# Design review: a minibinder for indole-3-glycerol-phosphate synthase

The target is indole-3-glycerol-phosphate synthase from Pentapetalae.

Target sequence: MDVKDAGGEGLCLSGAQKLEVPVQWYAVVIVEIAKAYEKGGAACLSVLTDQKYFQGGFENLEKIRNSGVKCPLLCKEFVIDAWQIYYARTKGADAILLIAAVLPDLDIKYMTKICKLLGLTPLVEVHDEREMDRVLGIDGIELIGINNRNLETFKVDISNTKNLLQGERGRIIRERGIIVVGESGLFTPADIAYVQETGVKAINAIHTSFWKISMVMVEEC

Starting binder: SEEVIRRILEVETKEELLRLLQEGFNAPDMGGEEFVHSLFARIRELPNERAFQLLEMFIDVFEAAL

In silico complex, binder last:
């Protein structure tokens, strides 16, 4: 089988060479990137945690917080247990990712309550119409992420954002003041501008949230 | 390796950035931590537009590495 996008089976030594950084430098690089983004005006930093090595990923989050970075931090983690939410908060997170594709509605509702008690904002990620409809049926959701990298299609499909926000869904989202965040592949200003043109209303919703969010999200490793 | 850093500041493609970063991390005259700090000291001197473009390429390259 072709190794180029095969999920890391065996050694991938062909075509696209992978940067090799000793693990002890990851935190140094992550902190410098976070500081540079904050200096450039980022409204929130998304910090990716390594689920394979749980404590290592949260170490990076803590190091960014302790380095003097003041902008809000989103813990981008595969949350399946409330303990992860408590732990992320102790490490400096201001927001945490909840994935509708893997969490039942009752778990999302329960975890949202925990987040509110801890002063965290859950970012509830949806991929399609079914997940969006499920999440809109849960009281108290304030922040929804639309992940445009559909697992059923290989490609990022920005029309997914537009389709999910049209009609009755869009009306409900606006009436409730829900902030919608475009996700996946949004690393450039051009990517962000494109998503904003699809009807994402983060700027208009800034004054209805606990944080100022400008729709500039940075995903970090 | 100040020449590698200079080239990175003017890089236009992710492929070129990857090669230069690997060269800088492997350079025998500078440790990896010193390389990172020196590089970012120079990035902080760039206009914000260029710095942001470069950081976005960095994220792509480092995400692939992780």
């Amino acid at each position: 089988m072709d190794v180029k996008d095969a999920g890391g089976e065996g050694l991938c030594l062909s075509g696209a060479q992978k940067l090799e950084v000793p693990v002890q430098w990851y935190a140094v690089v992550i902190v410098e990137i976070a500081k540079a983004y904050e200096k450039g005006g980022a409204a929130c930093l998304s910090v990716l945690t390594d689920q394979k090595y749980f404590q290592g990923g949260f170490e990076n989050l803590e190091k960014i917080r302790n380095s003097g970075v003041k902008c809000p931090l989103l813990c981008k983690e595969f949350v399946i247990d409330a303990w992860q939410i408590y732990y992320a908060r102790t490490k400096g997170a201001d927001a945490i990712l909840l994935i509708a594709a893997v969490l039942p509605d009752l778990d999302i509702k329960y975890m949202t309550k925990i987040c509110k008690l801890l002063g965290l904002t859950p970012l509830v990620e949806v991929h399609d119409e079914r997940e969006m409809d499920r999440v809109l049926g849960i009281d108290g959701i304030e922040l929804i992420g639309i992940n445009n990298r559909n697992l059923e299609t290989f490609k990022v499909d920005i029309s997914n954002t537009k389709n999910l926000l049209q009609g009755e869904r869009g009306r409900i989202i606006r009436e409730r003041g829900i902030i919608v965040v475009g996700e996946s592949g949004l690393f450039t200003p051009a990517d962000i501008a494109y998503v904003q043109e699809t009807g994402v209303k983060a700027i208009n919703a800034i004054h209805t949230s606990f944080w100022k969010i400008s729709m500039v999200m940075v995903e970090e490793c | 390796s100040e020449e590698v850093i200079r080239r990175i500041l003017e890089v236009e493609t992710k492929e070129e950035l990857l090669r230069l970063l690997q060269e800088g991390f492997n350079a025998p005259d500078m440790g990896g931590e010193e390389f990172v700090h020196s590089l970012f000291a120079r990035i902080r001197e760039l206009p914000n537009e260029r710095a942001f473009q470069l950081l976005e390429m960095f994220i792509d390259v480092f995400e692939a590495a992780l």

All structures and effects on binding described here are predicted by computation, and none has been measured.

## L21E and A65L

Binder Leu21 in helix 2 and Ala65 in helix 4 both rest against target Leu19. With both replaced, the variant comes out behind the starting design in the prediction. It has no reliable binding pose, so its contacts are unknown. A charge beside Leu19 or crowding from the larger residue at 65 could be responsible.

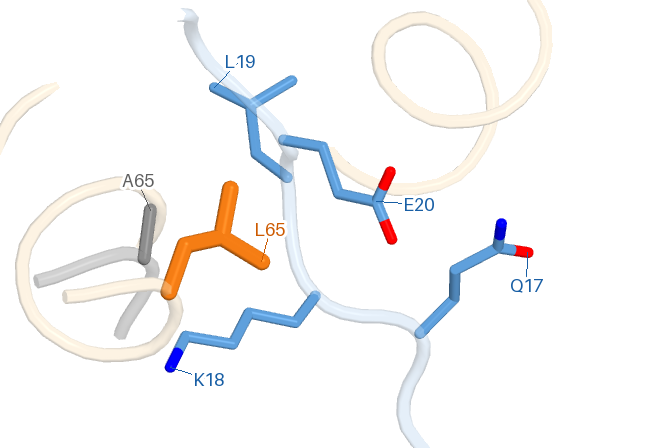
A65L, overlaid on the earlier pose near target Lys18, Leu19 and Glu20, with the old side chain gray, the new one orange and target residues blue. Dashes in these pictures mark polar contacts in a single prediction; the text follows the consensus of the predictions, so the two can differ.

## I59Q

In binder helix 4, Ile59 packs against target Tyr37. Glutamine here is expected to enhance affinity, and the variant becomes the incumbent, the best design so far. Gln59 hydrogen-bonds to target Tyr37 and the backbone of Ile213 while contacting Ile33, Trp211, Lys212 and Ile213. Binder Leu55 also gains contact with target Ile33. The amide probably helps by pairing with polar groups that isoleucine cannot satisfy.

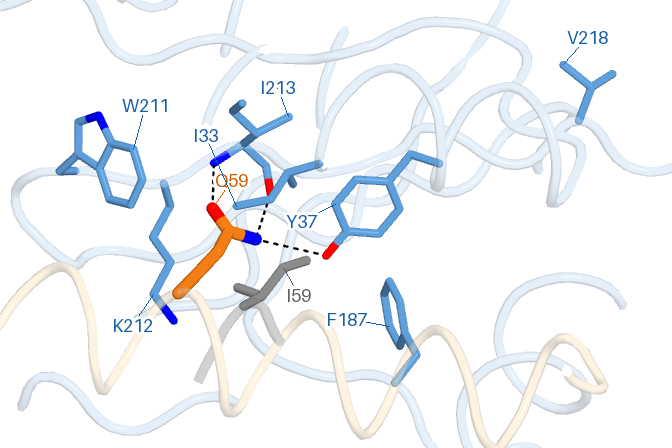
I59Q among target residues including Ile33, Tyr37, Trp211 and Ile213.

## L55F and E56D

On the same binder helix, Leu55 sits against target Ile33, Ala36 and Tyr37, while binder Glu56 touches and hydrogen-bonds to target His207. The paired substitutions are expected to reduce affinity sharply and are dropped. No dependable pose emerges. Phenylalanine may be too bulky for the leucine's site, or aspartate too short to reach its partner.

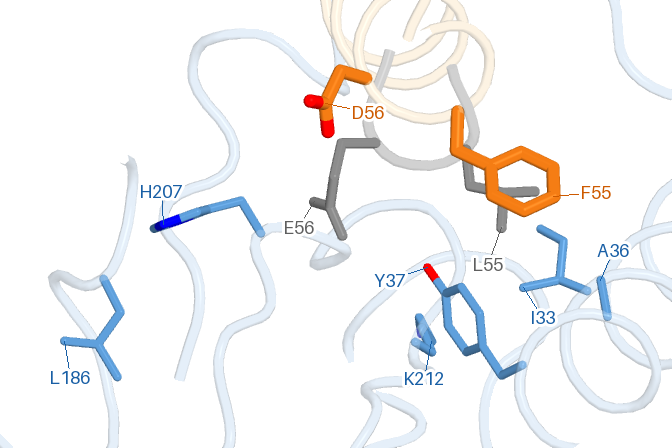
L55F and E56D with target Ile33, Ala36, Tyr37 and His207.

## G32V

Gly32, in binder helix 3, only grazes target Trp25. The valine variant falls behind in the prediction, so glycine stays. Val32 does pack against Trp25, and the contacts therefore do not explain the loss. One possibility is that a β-branched side chain fits the local backbone poorly.

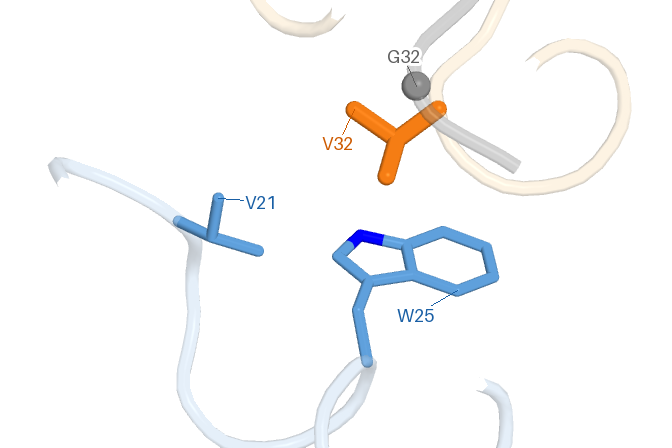
G32V beside target Val21 and Trp25.

## E33W

The neighboring binder residue, Glu33, also lies against target Trp25. Tryptophan in its place comes out far behind the incumbent in the prediction. The variant cannot be placed on the target with confidence. The large indole may lack room, or the position may need a polar tip facing solvent.

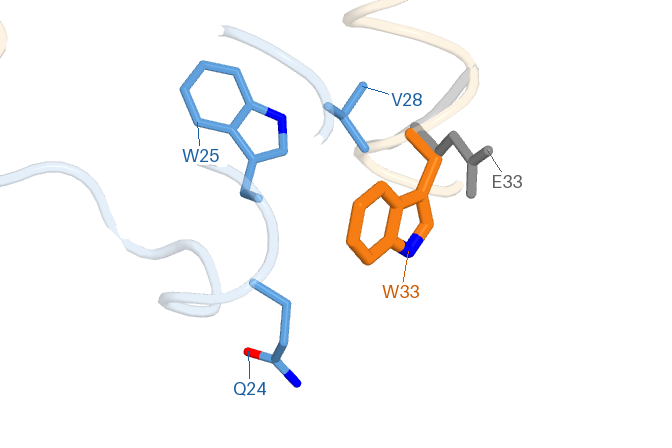
E33W near target Gln24, Trp25 and Val28.

## E63A and A65S

Near the end of binder helix 4, Glu63 contacts target Ser209 and Ala65 contacts target Leu19. Together these substitutions are expected to enhance affinity, and both join Gln59 in the incumbent. Ala63 packs against target Trp211, while Ser65 keeps the Leu19 contact and adds a hydrogen bond to that residue's backbone. The gain could come from a small nonpolar group beside the indole, from the new hydrogen bond, or from both.

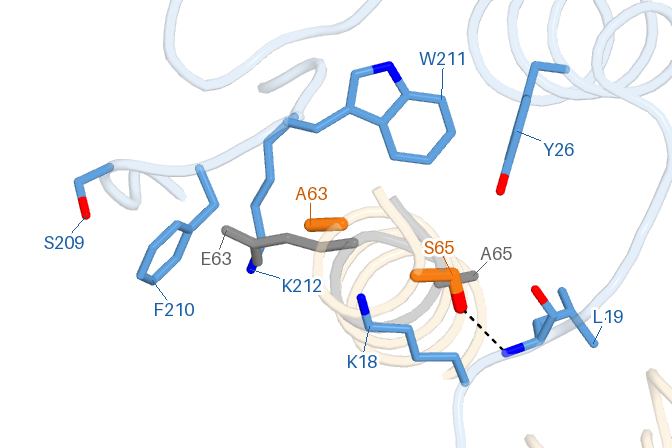
E63A and A65S with target Leu19, Tyr26, Ser209 and Trp211.

## F52S and F62K

Both phenylalanines belong to binder helix 4. Phe52 covers target Tyr37, Gly40 and Met215, and Phe62 nestles among target Leu19, Tyr26, Val29 and Trp211. A large drop in affinity is predicted when both are replaced, and the incumbent stands. The variant has no trustworthy pose. Stripping aromatic packing from two largely nonpolar patches, and putting a charge in one, is a likely cause, though each substitution's share is unknown.

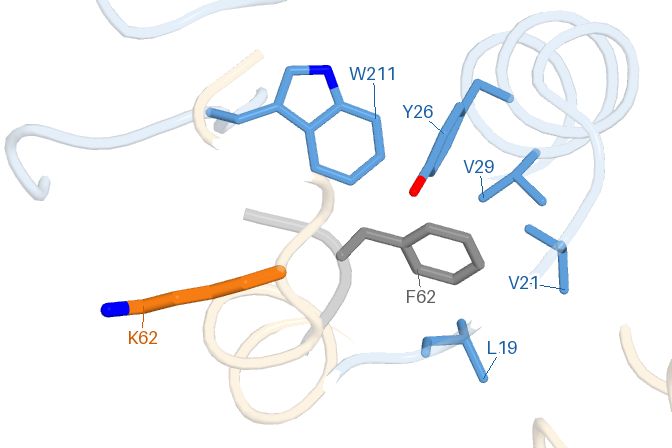
F62K, overlaid on the earlier pose among target Leu19, Val21, Tyr26, Val29 and Trp211.

## L21K

This variant changes only binder Leu21, the helix 2 residue against target Leu19. Lysine is expected to reduce affinity greatly and is not kept. The binding pose is again uncertain. Variants with either charge at 21 have now lost ground, which suggests that a hydrophobic side chain is needed to cover Leu19 or to support the binder's own fold.

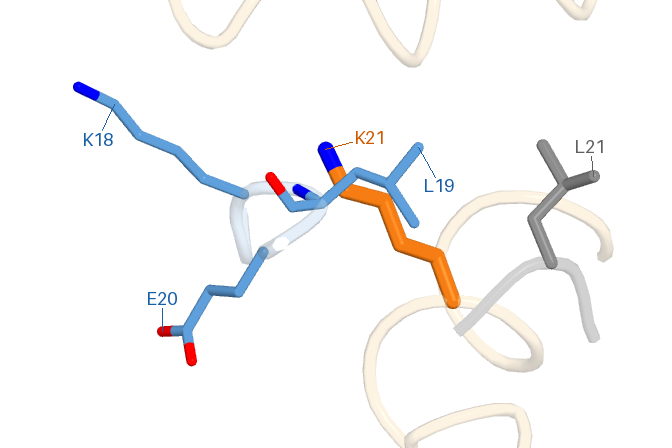
L21K, overlaid on the earlier pose beside target Lys18, Leu19 and Glu20.

## F40N

From binder helix 3, Phe40 presses on target Glu32 and Ile33. The prediction puts the asparagine variant far behind the incumbent. It yields no credible pose, but a short polar amide probably cannot replace the ring's broad nonpolar surface against the target helix.

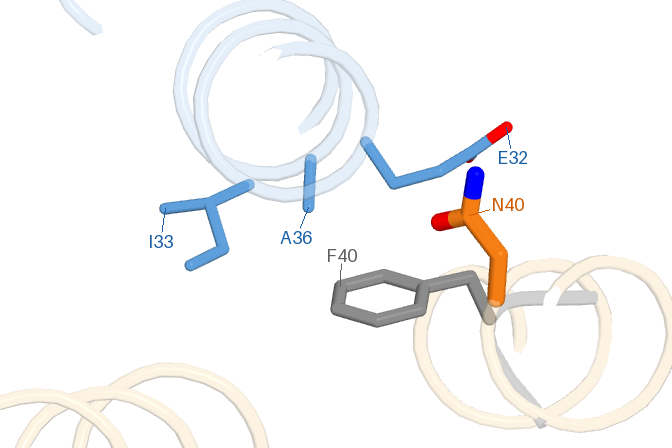
F40N, overlaid on the earlier pose next to target Glu32, Ile33 and Ala36.

## L18F

Leu18 of binder helix 2 touches Gln17 and Lys18 in a target loop. Phenylalanine is expected to reduce affinity, so leucine remains. The ring keeps those contacts and reaches target Leu13 and Leu19. Elsewhere, binder Glu56 gains a hydrogen bond to target Tyr37, and binder Ala63 meets target Phe210. These additions leave the loss unexplained, a reminder that more contacts need not mean a better fit.

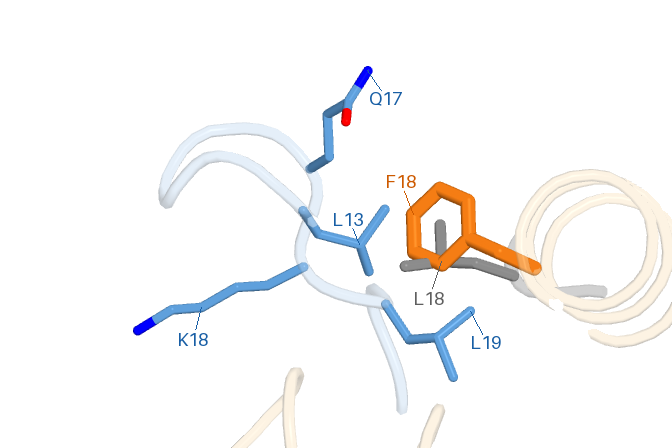
L18F with target Leu13, Gln17, Lys18 and Leu19.

## A51M

Ala51, in binder helix 4, makes no consistent contact with the target. Methionine comes out ahead in the prediction and enters the incumbent. Met51 reaches target Ala36, and its long, flexible side chain probably buries nonpolar surface that alanine leaves open.

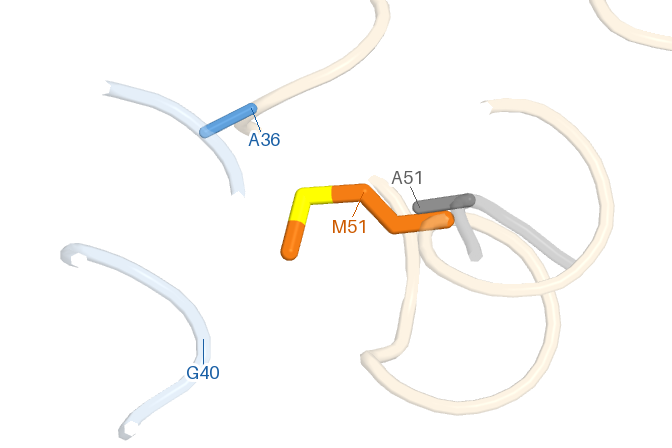
A51M near target Ala36 and Gly40.

## R44F

Arg44 of binder helix 3 forms a salt bridge with target Glu32, contacts Ala36 and Lys39, and makes a backbone hydrogen bond to Lys39. With phenylalanine, the variant comes out behind in the prediction and is set aside. Phe44 preserves the Ala36 and Lys39 interactions and adds target Lys35, but the salt bridge disappears, and binder Asn48 loses its packing against target Gly40. The charge pair appears to be worth more than the added ring contact.

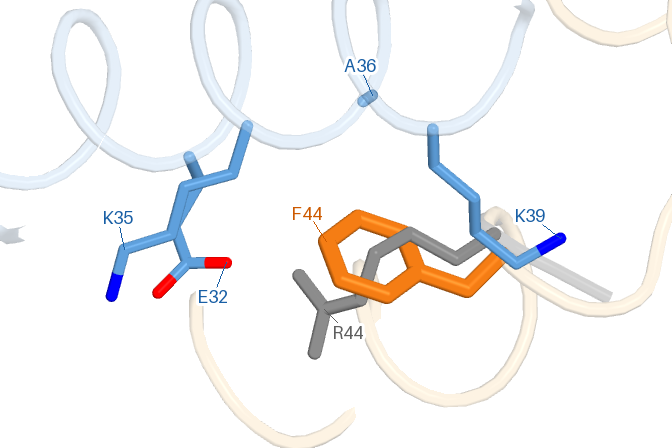
R44F with target Glu32, Lys35, Ala36 and Lys39.

## G32V and F52L

Binder Gly32 in helix 3 skims target Trp25, while Phe52 in helix 4 lies on target Tyr37, Gly40 and Met215. This combination is expected to reduce affinity, leaving the incumbent in place. Val32 again packs against Trp25, and Leu52 keeps Tyr37 but trades Gly40 and Met215 for target Phe210. Binder Phe25 and Gln59 lose their packing with target Trp25 and Ile213, respectively. Because G32V was already unfavorable alone, the result says little about leucine at 52.

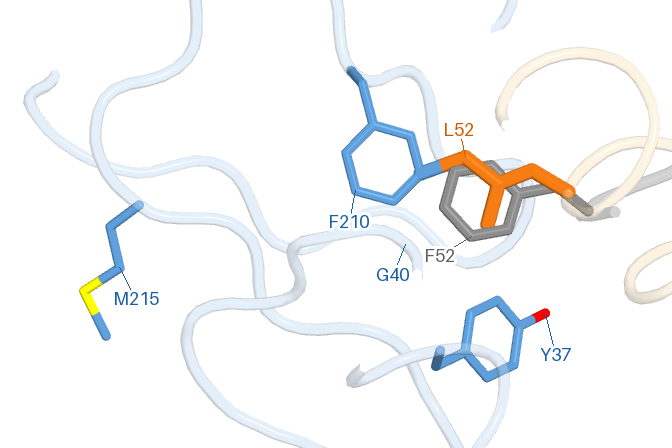
F52L among target Tyr37, Gly40, Phe210 and Met215.

## H37M and F58I

His37 in binder helix 3 hydrogen-bonds to target Glu32, and Phe58 in binder helix 4 lightly brushes target Ile33. The double substitution comes out ahead in the prediction and becomes the incumbent. Met37 exchanges the hydrogen bond for packing against Glu32, while Ile58 has only marginal contact with target Val29 and Ile33. Binder Phe40 now reaches Val29, and target Lys212 gains a salt bridge from binder Glu56 and packing from Gln59. The helices may seat better overall, but neither substitution can be credited separately.

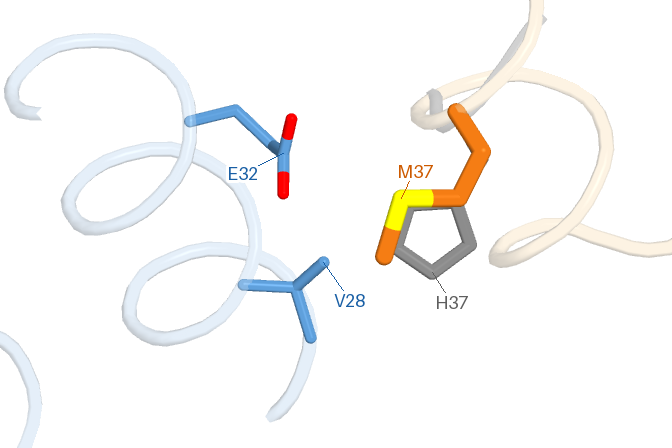
H37M beside target Val28 and Glu32.

## Q22N and A63Q

Gln22 in binder helix 2 contacts target Leu19 and Glu20 and hydrogen-bonds to the Glu20 backbone. Binder Ala63, in helix 4, rests on target Trp211. The variant comes out about level in the prediction, so the incumbent is retained. Asn22 hydrogen-bonds to the backbones of target Lys18 and Glu20. Gln63 hydrogen-bonds to target Ser209 and packs along Ser209, Phe210 and Trp211. Binder Ser65 gains a hydrogen bond to target Tyr26 but loses its Lys18 contact and Leu19 backbone bond. The gains and losses may cancel.

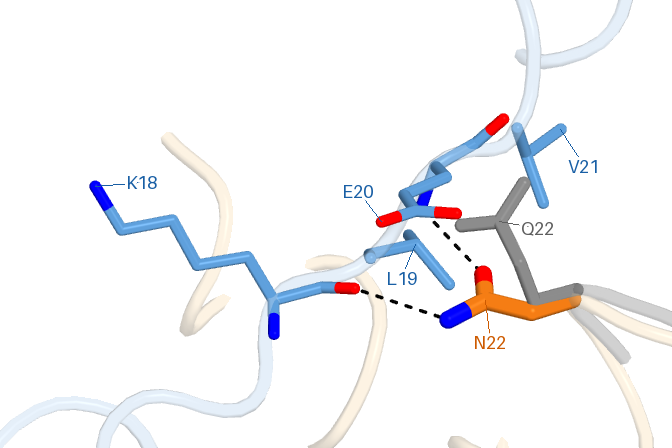
Q22N along target Lys18, Leu19, Glu20 and Val21.

## Q22S

Here binder Gln22, which lies against target Leu19 and Glu20, is shortened on its own. Serine is expected to leave affinity essentially unchanged, and glutamine is kept. Ser22 gives up the packing but holds the hydrogen bond to the Glu20 backbone, which binder Asn26 now also engages. Binder Ser65 again loses its target Lys18 contact and Leu19 backbone bond. Glutamine, asparagine and serine all bond to the Glu20 backbone, which may explain the tolerance at 22.

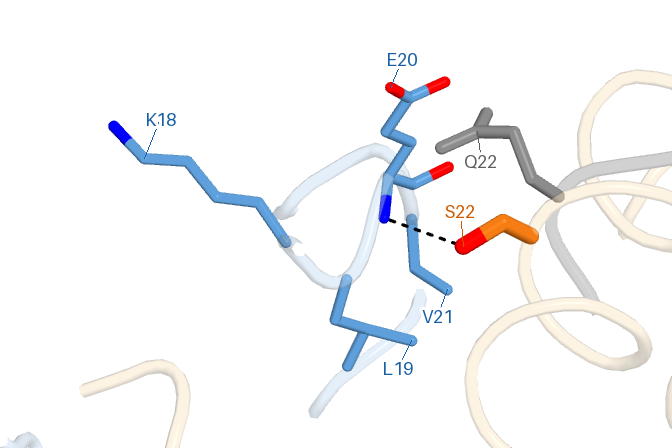
Q22S along target Lys18, Leu19, Glu20 and Val21.

## The final design and what the predictions favor

The best design carries H37M, A51M, F58I, I59Q, E63A and A65S, and it comes out far ahead of the starting binder in the prediction, with a confidently modelled interface.

Final binder: SEEVIRRILEVETKEELLRLLQEGFNAPDMGGEEFVMSLFARIRELPNERMFQLLEMIQDVFAASL

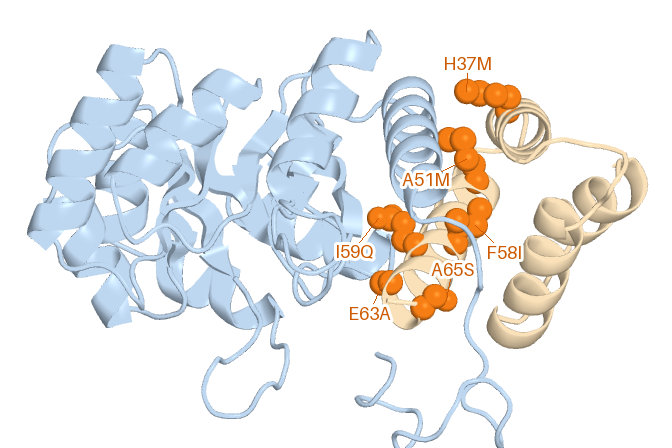
The final complex, with the target pale blue, the binder pale orange and side chains that differ from the start as orange spheres.

The predictions favor a hydrophobic face against target Val29, Ile33, Ala36 and Tyr37. Binder Phe40, Met51, Phe52, Leu55 and Phe62 supply it, with Phe62 also reaching target Leu19, Tyr26 and Trp211. Single substitutions support Phe40, Met51 and Leu21, although Leu21 is not among the final interface contacts and may act through the fold. The evidence for binder positions 52, 55 and 62 comes only from paired changes.

Polar side chains are favored where they have a specific partner: binder Gln59 with target Tyr37 and the Ile213 backbone, and binder Arg44 with target Glu32. In the final model, binder Glu56 and Asp60 also pair with target Lys212. Binder position 22 accepts hydrogen-bonding side chains of several lengths. Binder Ala63 with Ser65, and Met37 with Ile58, are favored as pairs.

On the binder, the predictions argue against a charge at 21, a small polar residue at 40, and polar replacements of both 52 and 62. They also disfavor phenylalanine at 18 or 44, valine at 32, tryptophan at 33, and L55F combined with E56D. Extra bulk is favored at 51, where it appears to fill open space, but added contacts alone are a poor guide to predicted affinity.